Designing a nanobody against a Psychroflexus sporulation related domain-containing protein

The starting design is a nanobody that sits on an acidic patch of helix and loop in a sporulation related domain-containing protein from Psychroflexus. Every structure and binding outcome here comes from prediction, not measurement.

Target sequence: MKFKLLTIVLIGFNFCFSQHKIEGEKLKLTEDLLNLKAELVKSYQLKSTYRIQLFSGSLDAAQVTENNYMDSELDYKGFIHYEAPNYKFWVGNFKTRLEADRAYLEIREFFPNALVFRPGR

Starting nanobody: EVQLVESGGGLVQTGGSLRLSCTASGSISNFAKMGWYRQVPGTQYELVAGIFSTGRLKYEDSVKGRFTISRDNAKNTLYLQMNSLKPEDTGMYYCAGWTKGAVSKSWGQGTQVTVSS

Structure prediction before any mutation:
Amino acid sequence: MKFKLLTIVLIGFNFCFSQHKIEGEKLKLTEDLLNLKAELVKSYQLKSTYRIQLFSGSLDAAQVTENNYMDSELDYKGFIHYEAPNYKFWVGNFKTRLEADRAYLEIREFFPNALVFRPGR
Amino acid sequence: EVQLVESGGGLVQTGGSLRLSCTASGSISNFAKMGWYRQVPGTQYELVAGIFSTGRLKYEDSVKGRFTISRDNAKNTLYLQMNSLKPEDTGMYYCAGWTKGAVSKSWGQGTQVTVSS
């Protein structure tokens, strides 16, 4: 009876510790899956929308393009995007081609080599 | 290089109106954007009102409904109609234009606007 009681307590303690470890690993896996889902949704949204490319090349030249773009005081959000081996400067996040074309008409006046495109297609 | 010359600044009482003019030495249709900027004491230049070659307008929030930007391509002139003026509108006002395909703005020399209480 005393040995069986000690075995039950040890099994219960190990089960409780294992549940806390499993719960911690389940929480981390859930966070990892949520982060992966967020990255996949972001990647899909990038591919399903239109953007305007103002530059592709070296990092230094992309940063010059970024500074010139900020000086233009255009309203569209811009950022540097790396696609090996080039750094690209992209502006806008347009759900329709019509919205992108309207923005392009303004942007091309500053940046004649601007290109409307749809990422990942 | 296109030169820009502002005029129409001056002293006006609170609630008054002024019309600023900016005359270009060449065609203003060659600008991708033109605008009026002001320097608030102790700060950098801020855009007051802008007009894009497409006709799209942009206003600083503090001047919406009081100021109107316009242009006359035949006269190569940009205008700023300023109504319901306030003491905080006091400053040096500059005309600027971004030449199509260029990386920098052309600036005028400025015109002073002073709004008294």

Numbering runs sequentially along each chain. Substitutions are always in the binder, and the residues they contact are the target's. At the start, binder Ala32, Lys33, Phe52 and Trp98 gather around target Phe110, while binder Lys33, Arg56, Lys58 and Lys100 form salt bridges with the surrounding acids.

The first trial is Val103Pro/Ser104Arg, in CDR3. Val103 only grazes target Asn68, and Ser104 has no lasting partner. In this model, the pair appears to leave the binder better at binding, and it becomes the running best. Pro103 rests on Asn68 and makes a backbone hydrogen bond with Ser72, while Arg104 forms a salt bridge with Asp71. A stiffer loop, the added charge, or both may be responsible.

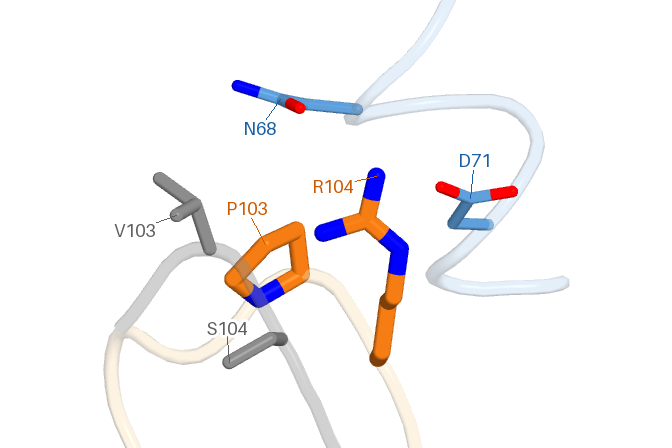
Val103Pro/Ser104Arg near target Asn68 and Asp71, with old side chains gray, new ones orange and target residues blue. Each close-up shows one of several predicted models, with close polar atoms joined by dashes; the discussion ignores those that don't recur across predictions.

Next comes Trp98Arg, also in CDR3. The tryptophan lies against target Ser72, Glu73 and Phe110 and hydrogen-bonds to the Asp71 backbone. The variant is predicted to engage the target about as tightly as the running best, which stays. Arg98 keeps Ser72 and Phe110, bonds to the Asn68 backbone and pairs with Asp71. The new charge pairing plausibly offsets the lost ring.

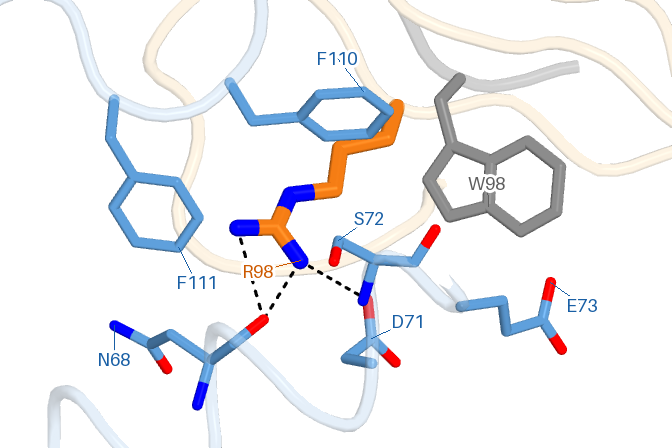
Trp98Arg with target Asn68, Asp71, Ser72, Glu73, Phe110 and Phe111.

Ala32Thr/Lys105His alters a CDR1 alanine tucked against target Glu109 and Phe110, and a CDR3 lysine paired with Glu73. Placed in the running best, it shifts predicted binding very unfavorably. No reliable pose emerges, so crowding by threonine and the loss of charge with histidine are only candidate explanations.

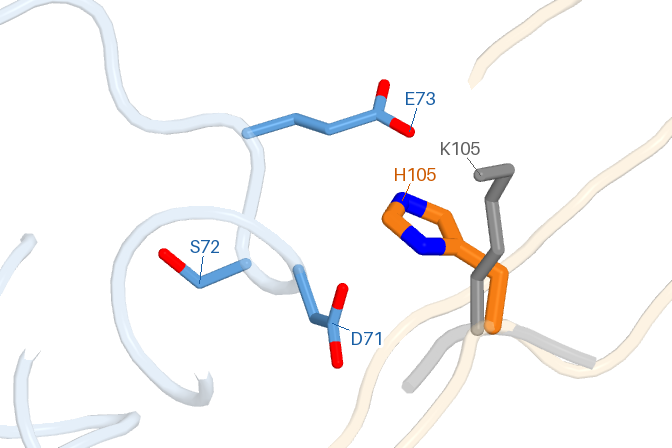
Lys105His, laid onto the earlier design's pose, by target Asp71, Ser72 and Glu73.

Lys33Phe replaces a CDR1 lysine that touches target Phe110 and hydrogen-bonds to the backbone of Ser72 and Glu73. The prediction is that it may render the binder more potent, and it joins the running best. Phe33 packs against Glu73 and Phe110, and Glu73 also gains contact with binder Phe52 and a salt bridge with binder Lys58. The ring probably covers Phe110 better while a neighbor supplies the charge.

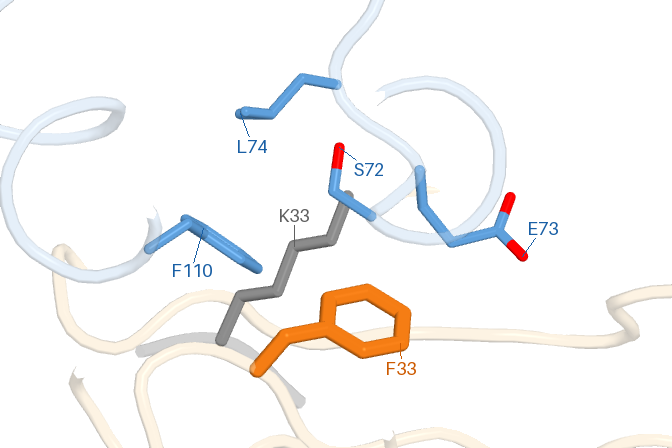
Lys33Phe with target Ser72, Glu73, Leu74 and Phe110.

Ser53Thr/Lys58Tyr falls in CDR2. Ser53 hydrogen-bonds to target Glu109, and Lys58 pairs with Glu73 and Asp75 and bonds to the Glu73 backbone. In the model, the change seems to hurt badly. Thr53 touches Glu109 without the hydrogen bond, and Tyr58 finds no steady partner. Either loss of polar contact could account for the drop.

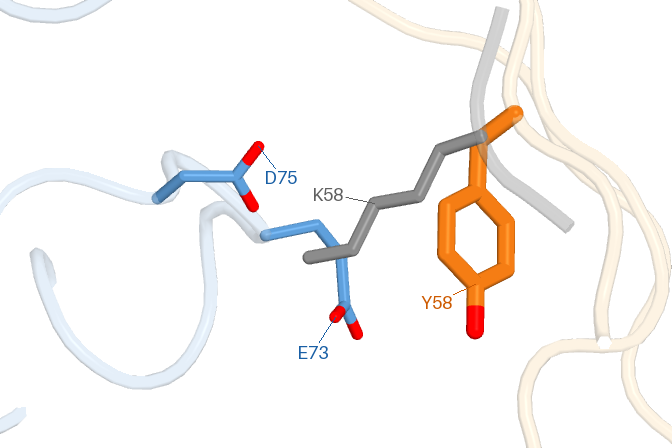
Lys58Tyr beside target Glu73 and Asp75.

Ala32Arg puts a long, charged side chain where alanine meets target Glu109 and Phe110. In this model, it appears to leave the binder far worse at binding. Arg32 keeps both contacts and bonds to the Glu109 backbone, but binder Ser53 loses its hydrogen bond to Glu109 and binder Lys100 its packing there. The arginine likely crowds its neighbors, so even a complementary charge needs room.

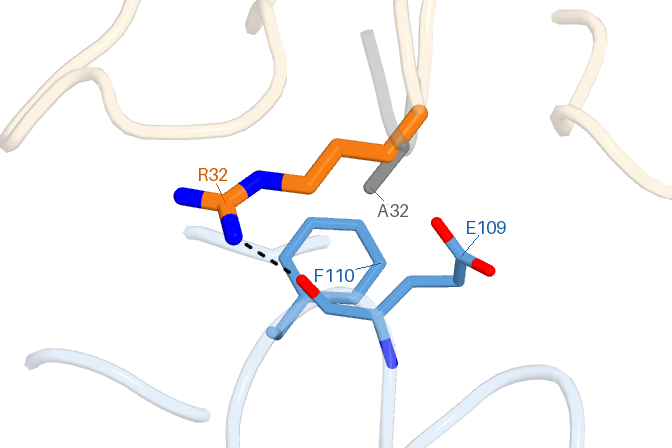
Ala32Arg against target Glu109 and Phe110.

Lys100Ala/Lys105Phe replaces CDR3 lysines, the first paired with target Glu109 and the second with Asp71 and Glu73. The variant is expected to engage the target far less tightly than the running best. It has no dependable pose. Removing positive charge from both sides of an acidic site is a plausible cause.

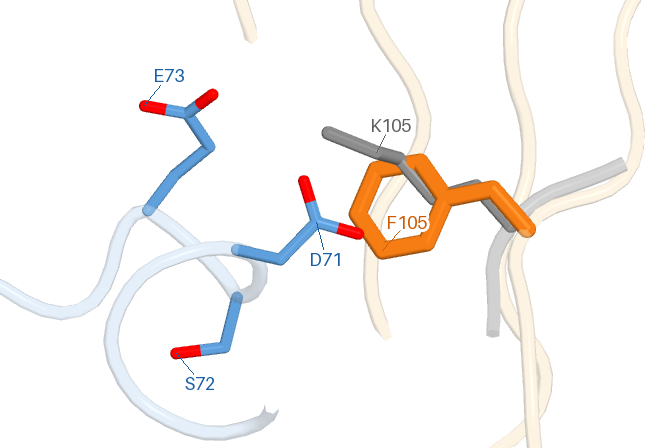
Lys105Phe, laid onto the earlier design's pose, near target Asp71, Ser72 and Glu73.

In Phe33Glu/Trp98Arg, both outgoing rings touch target Phe110. Phe33 also meets Glu73, and Trp98 meets Asn68, Asp71 and Ser72. The pair shifts computed binding sharply for the worse, and the model cannot place the binder with confidence. Since Trp98Arg was tolerated earlier, suspicion falls on a glutamate facing Glu73, though losing both rings together may also matter.

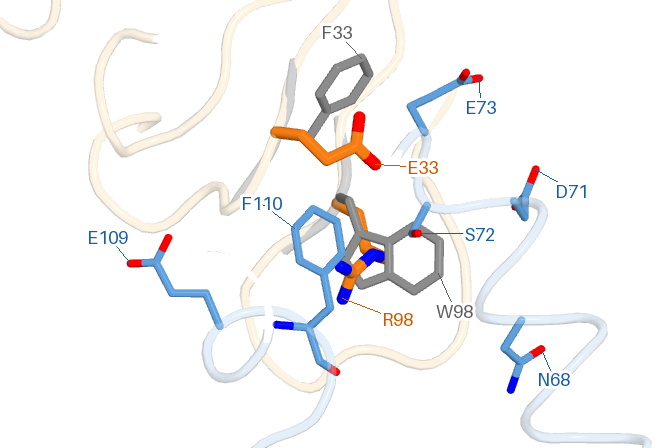
Phe33Glu/Trp98Arg, laid onto the earlier design's pose, with target Asn68, Asp71, Ser72, Glu73, Glu109 and Phe110.

Phe52Ile exchanges the CDR2 ring that lies on target Glu73, Leu74 and Phe110. By prediction, it may render the binder much less potent. The pose shifts: Ile52 touches Ser72, Glu73 and Phe110 but misses Leu74, and binder Phe33 slides off Glu73 and Phe110. Being hydrophobic is apparently not enough here, and the ring's flat shape and reach probably hold the binder in register.

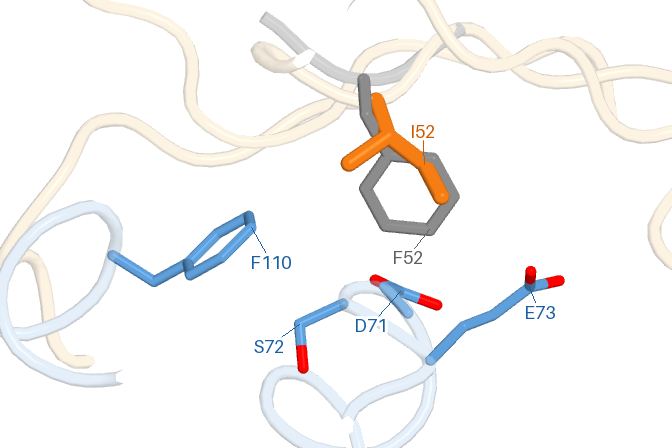
Phe52Ile, with the old binder laid onto the new pose, near target Asp71, Ser72, Glu73 and Phe110.

Phe52Arg/Lys58Ser replaces that same ring along with the lysine that spans target Glu73 and Asp75. The modelled change seems to do great harm. Arg52 bonds to the Glu73 backbone and pairs with Glu106 but no longer packs on Leu74 or Phe110, and Ser58 holds nothing steadily. The new salt bridge seems poor compensation for the packing and charge pairs lost.

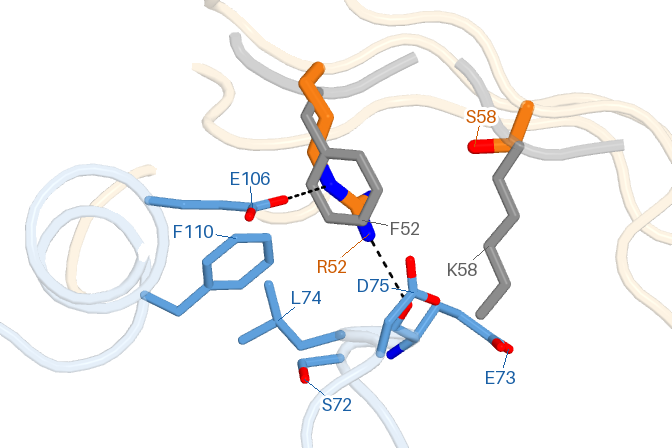
Phe52Arg/Lys58Ser with target Ser72, Glu73, Leu74, Asp75, Glu106 and Phe110.

Phe52Ile/Ala102Pro again changes the ring over target Leu74 and Phe110, together with a CDR3 alanine that just brushes Phe110. In this model, the pair appears to leave the binder much worse at binding, with no trustworthy pose. Isoleucine alone was already damaging, so we learn only that proline does not rescue it.

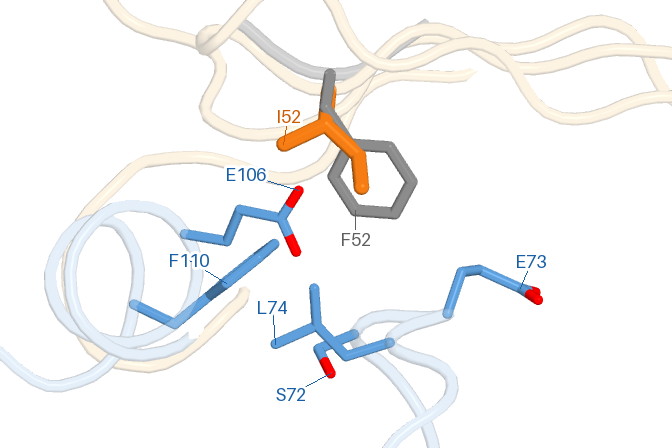
Phe52Ile beside target Ser72, Glu73, Leu74, Glu106 and Phe110.

Lys58Tyr/Lys100Arg changes the lysine paired with target Glu73 and Asp75 and the one paired with Glu109. This binder is predicted to engage the target far less tightly than the running best. Arg100 preserves both the packing and the salt bridge, whereas Tyr58 again lacks a partner. That points to position 58, although neither substitution is tested alone.

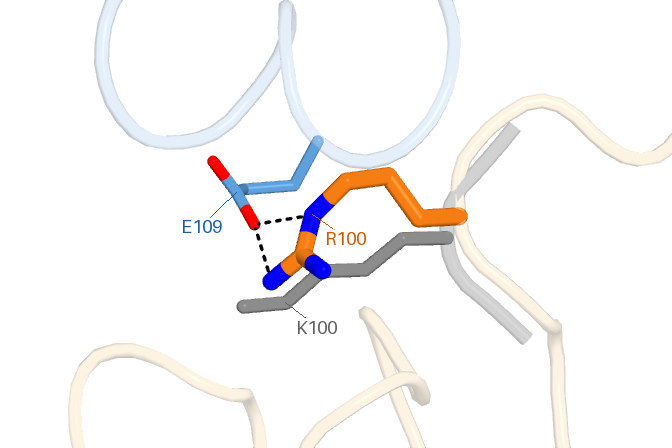
Lys100Arg beside target Glu109.

Lys100Ala, on its own, shortens the side chain that lies along target Glu109 and pairs with it. Placed in the running best, it shifts predicted binding strongly in the unfavorable direction. Ala100 touches Pro112 instead, and binder Ser53 loses its hydrogen bond to Glu109. The lysine's length and charge seem to secure this edge of the interface.

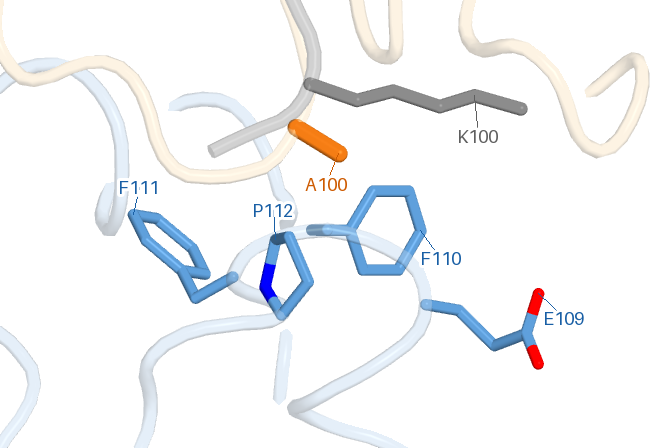
Lys100Ala, with the old binder laid onto the new pose, near target Glu109, Phe110, Phe111 and Pro112.

Phe52Ile/Trp98Tyr changes the rings that connect target Phe110 with Glu73 and Leu74 on one side and with Asn68, Asp71 and Ser72 on the other. The model suggests it may render the binder less potent. Tyr98 retains most of the tryptophan's packing and bonds to the Asn68 backbone, but Ile52 keeps only Phe110, and binder Lys58 loses its salt bridge to Glu73. The drop is milder than with isoleucine alone, and the contacts do not explain why.

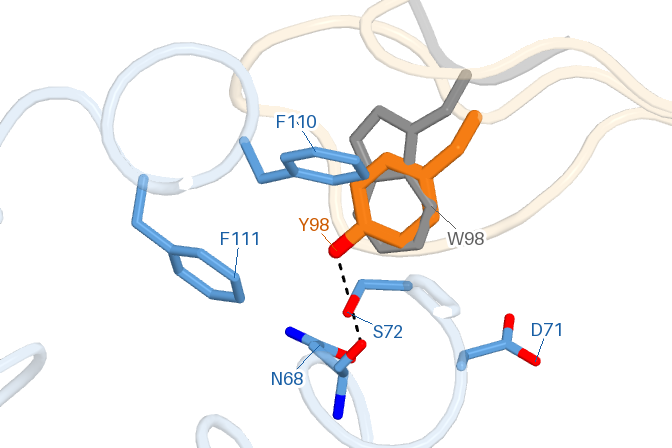
Trp98Tyr with target Asn68, Asp71, Ser72, Phe110 and Phe111.

Phe33Trp/Lys100Gly enlarges the ring on target Glu73 and Phe110 and removes the side chain paired with Glu109. In the prediction, the change seems to hurt. Trp33 keeps the same partners, while Gly100 scarcely reaches Glu109. The missing salt bridge is the likelier cause, in line with Lys100Ala.

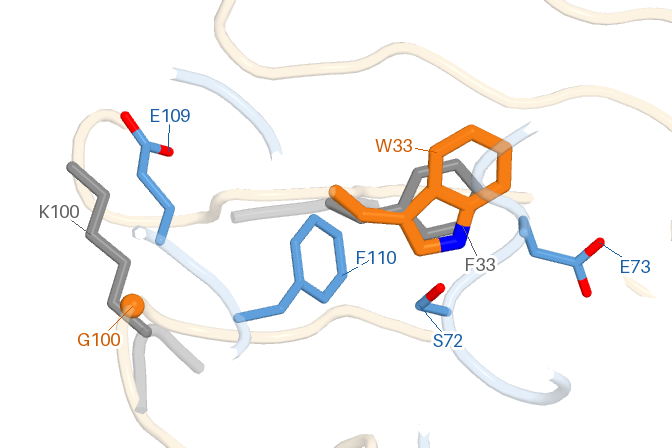
Phe33Trp/Lys100Gly with target Ser72, Glu73, Glu109 and Phe110.

Ala32Val/Ser53Pro alters the alanine against target Glu109 and Phe110 and the serine hydrogen-bonded to Glu109. In this model, it appears to leave the binder far worse at binding. Both new residues touch Glu109, but proline cannot donate the hydrogen bond. Binder Lys100 also loses its packing on Glu109, and binder Gly101 its backbone bond. Added bulk may be disturbing a closely fitted group.

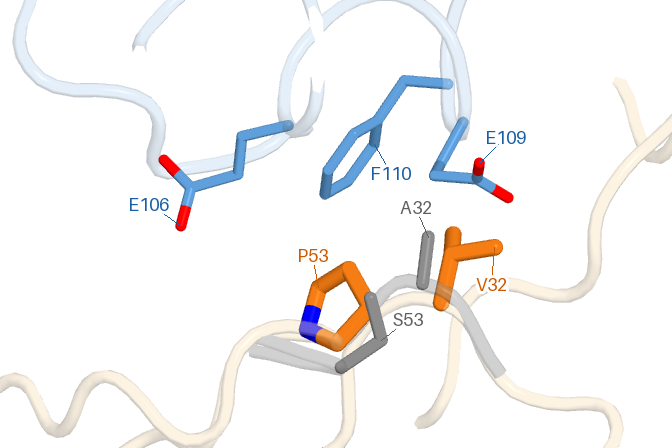
Ala32Val/Ser53Pro with target Glu106, Glu109 and Phe110.

Phe52Trp/Ala102Val enlarges both the ring on target Glu73, Leu74 and Phe110 and the alanine at the edge of Phe110. The variant is computed to engage the target less tightly than the running best. Trp52 gains Glu106 but gives up Leu74, Val102 makes no lasting contact, and binder Lys58 loses its salt bridge to Glu73. A bigger ring may simply fit less well, though valine could contribute.

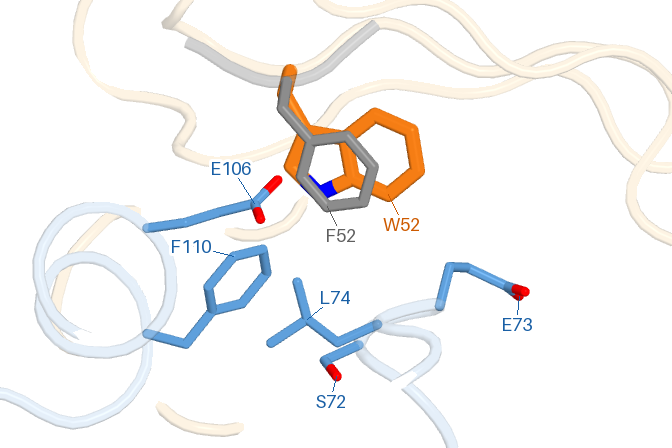
Phe52Trp with target Ser72, Glu73, Leu74, Glu106 and Phe110.

Thr54Leu/Trp98Arg replaces a CDR2 threonine hydrogen-bonded to target Glu106 and the tryptophan on Asn68, Asp71, Ser72 and Phe110. The pair shifts predicted binding favorably and becomes the running best. Leu54 packs against target Leu105, while Arg98 pairs with Asp71, bonds to the Asn68 backbone and keeps Ser72 and Phe110. The hydrophobic contact is a tempting explanation, but the earlier, neutral Trp98Arg trial preceded Phe33, so credit cannot be assigned.

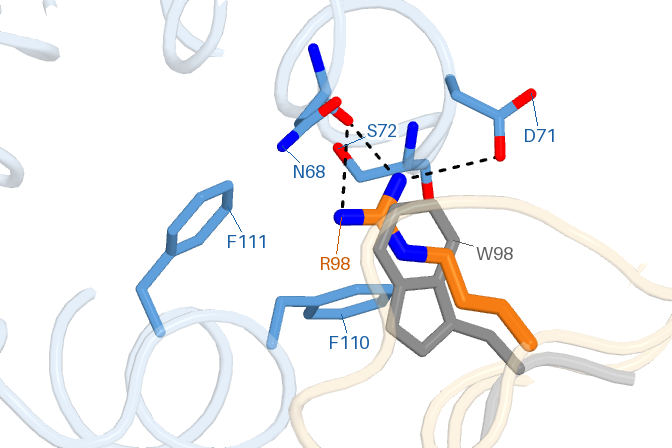
Trp98Arg among target Asn68, Asp71, Ser72, Phe110 and Phe111.

Ala32Gly/Arg56Gln removes the methyl group against target Glu109 and Phe110 and the CDR2 charge that bridges Asp75 and Glu106. By prediction, it may render the binder far less potent. The nanobody adopts a different pose, with Gly32 barely reaching Asp71 and Gln56 on Val64. Either lost contact may have helped fix the original orientation.

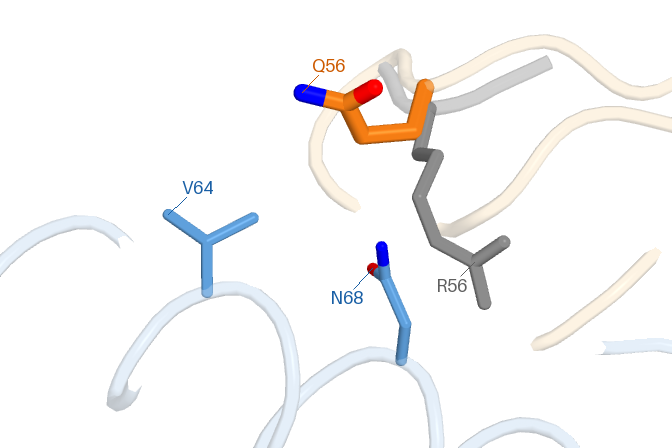
Arg56Gln, with the old binder laid onto the new pose, near target Val64 and Asn68.

The best design overall carries Lys33Phe/Thr54Leu/Trp98Arg/Val103Pro/Ser104Arg. It is predicted to bind far better than the start, with a confidently modelled interface, although binder Pro103 and Arg104 are no longer among its main contacts.

Final nanobody: EVQLVESGGGLVQTGGSLRLSCTASGSISNFAFMGWYRQVPGTQYELVAGIFSLGRLKYEDSVKGRFTISRDNAKNTLYLQMNSLKPEDTGMYYCAGRTKGAPRKSWGQGTQVTVSS

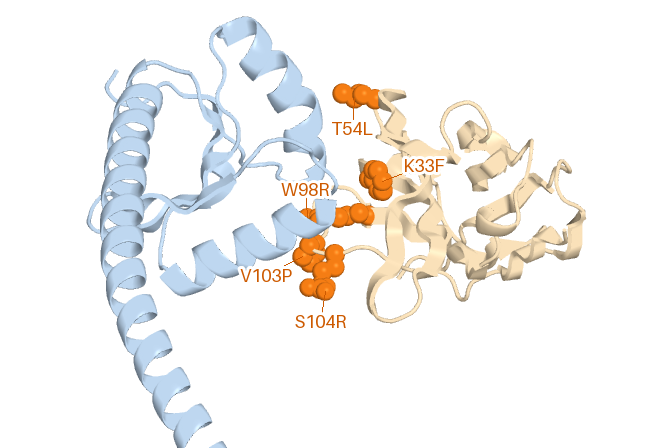
The final complex, target pale blue and binder pale orange, with side chains that differ from the start as orange spheres.

The predictions favor a binder that covers target Phe110 with rings and meets the surrounding acids with positive charge. Phenylalanine suits binder positions 33 and 52, the latter also reaching target Leu74. Lys100 should hold target Glu109, helped by a small Ala32, the Ser53 hydroxyl and the Gly101 backbone. Paired substitutions suggest keeping Arg56 for target Asp75 and Glu106, Lys58 for Glu73 and Asp75, and Lys105 for Asp71 and Glu73. Position 98 accepts tryptophan or arginine, and the favored combination has arginine there with Leu54 on target Leu105. The predictions discourage bulk at 32, replacing the ring at 52, removing the basic side chains and, less certainly, an acid at 33.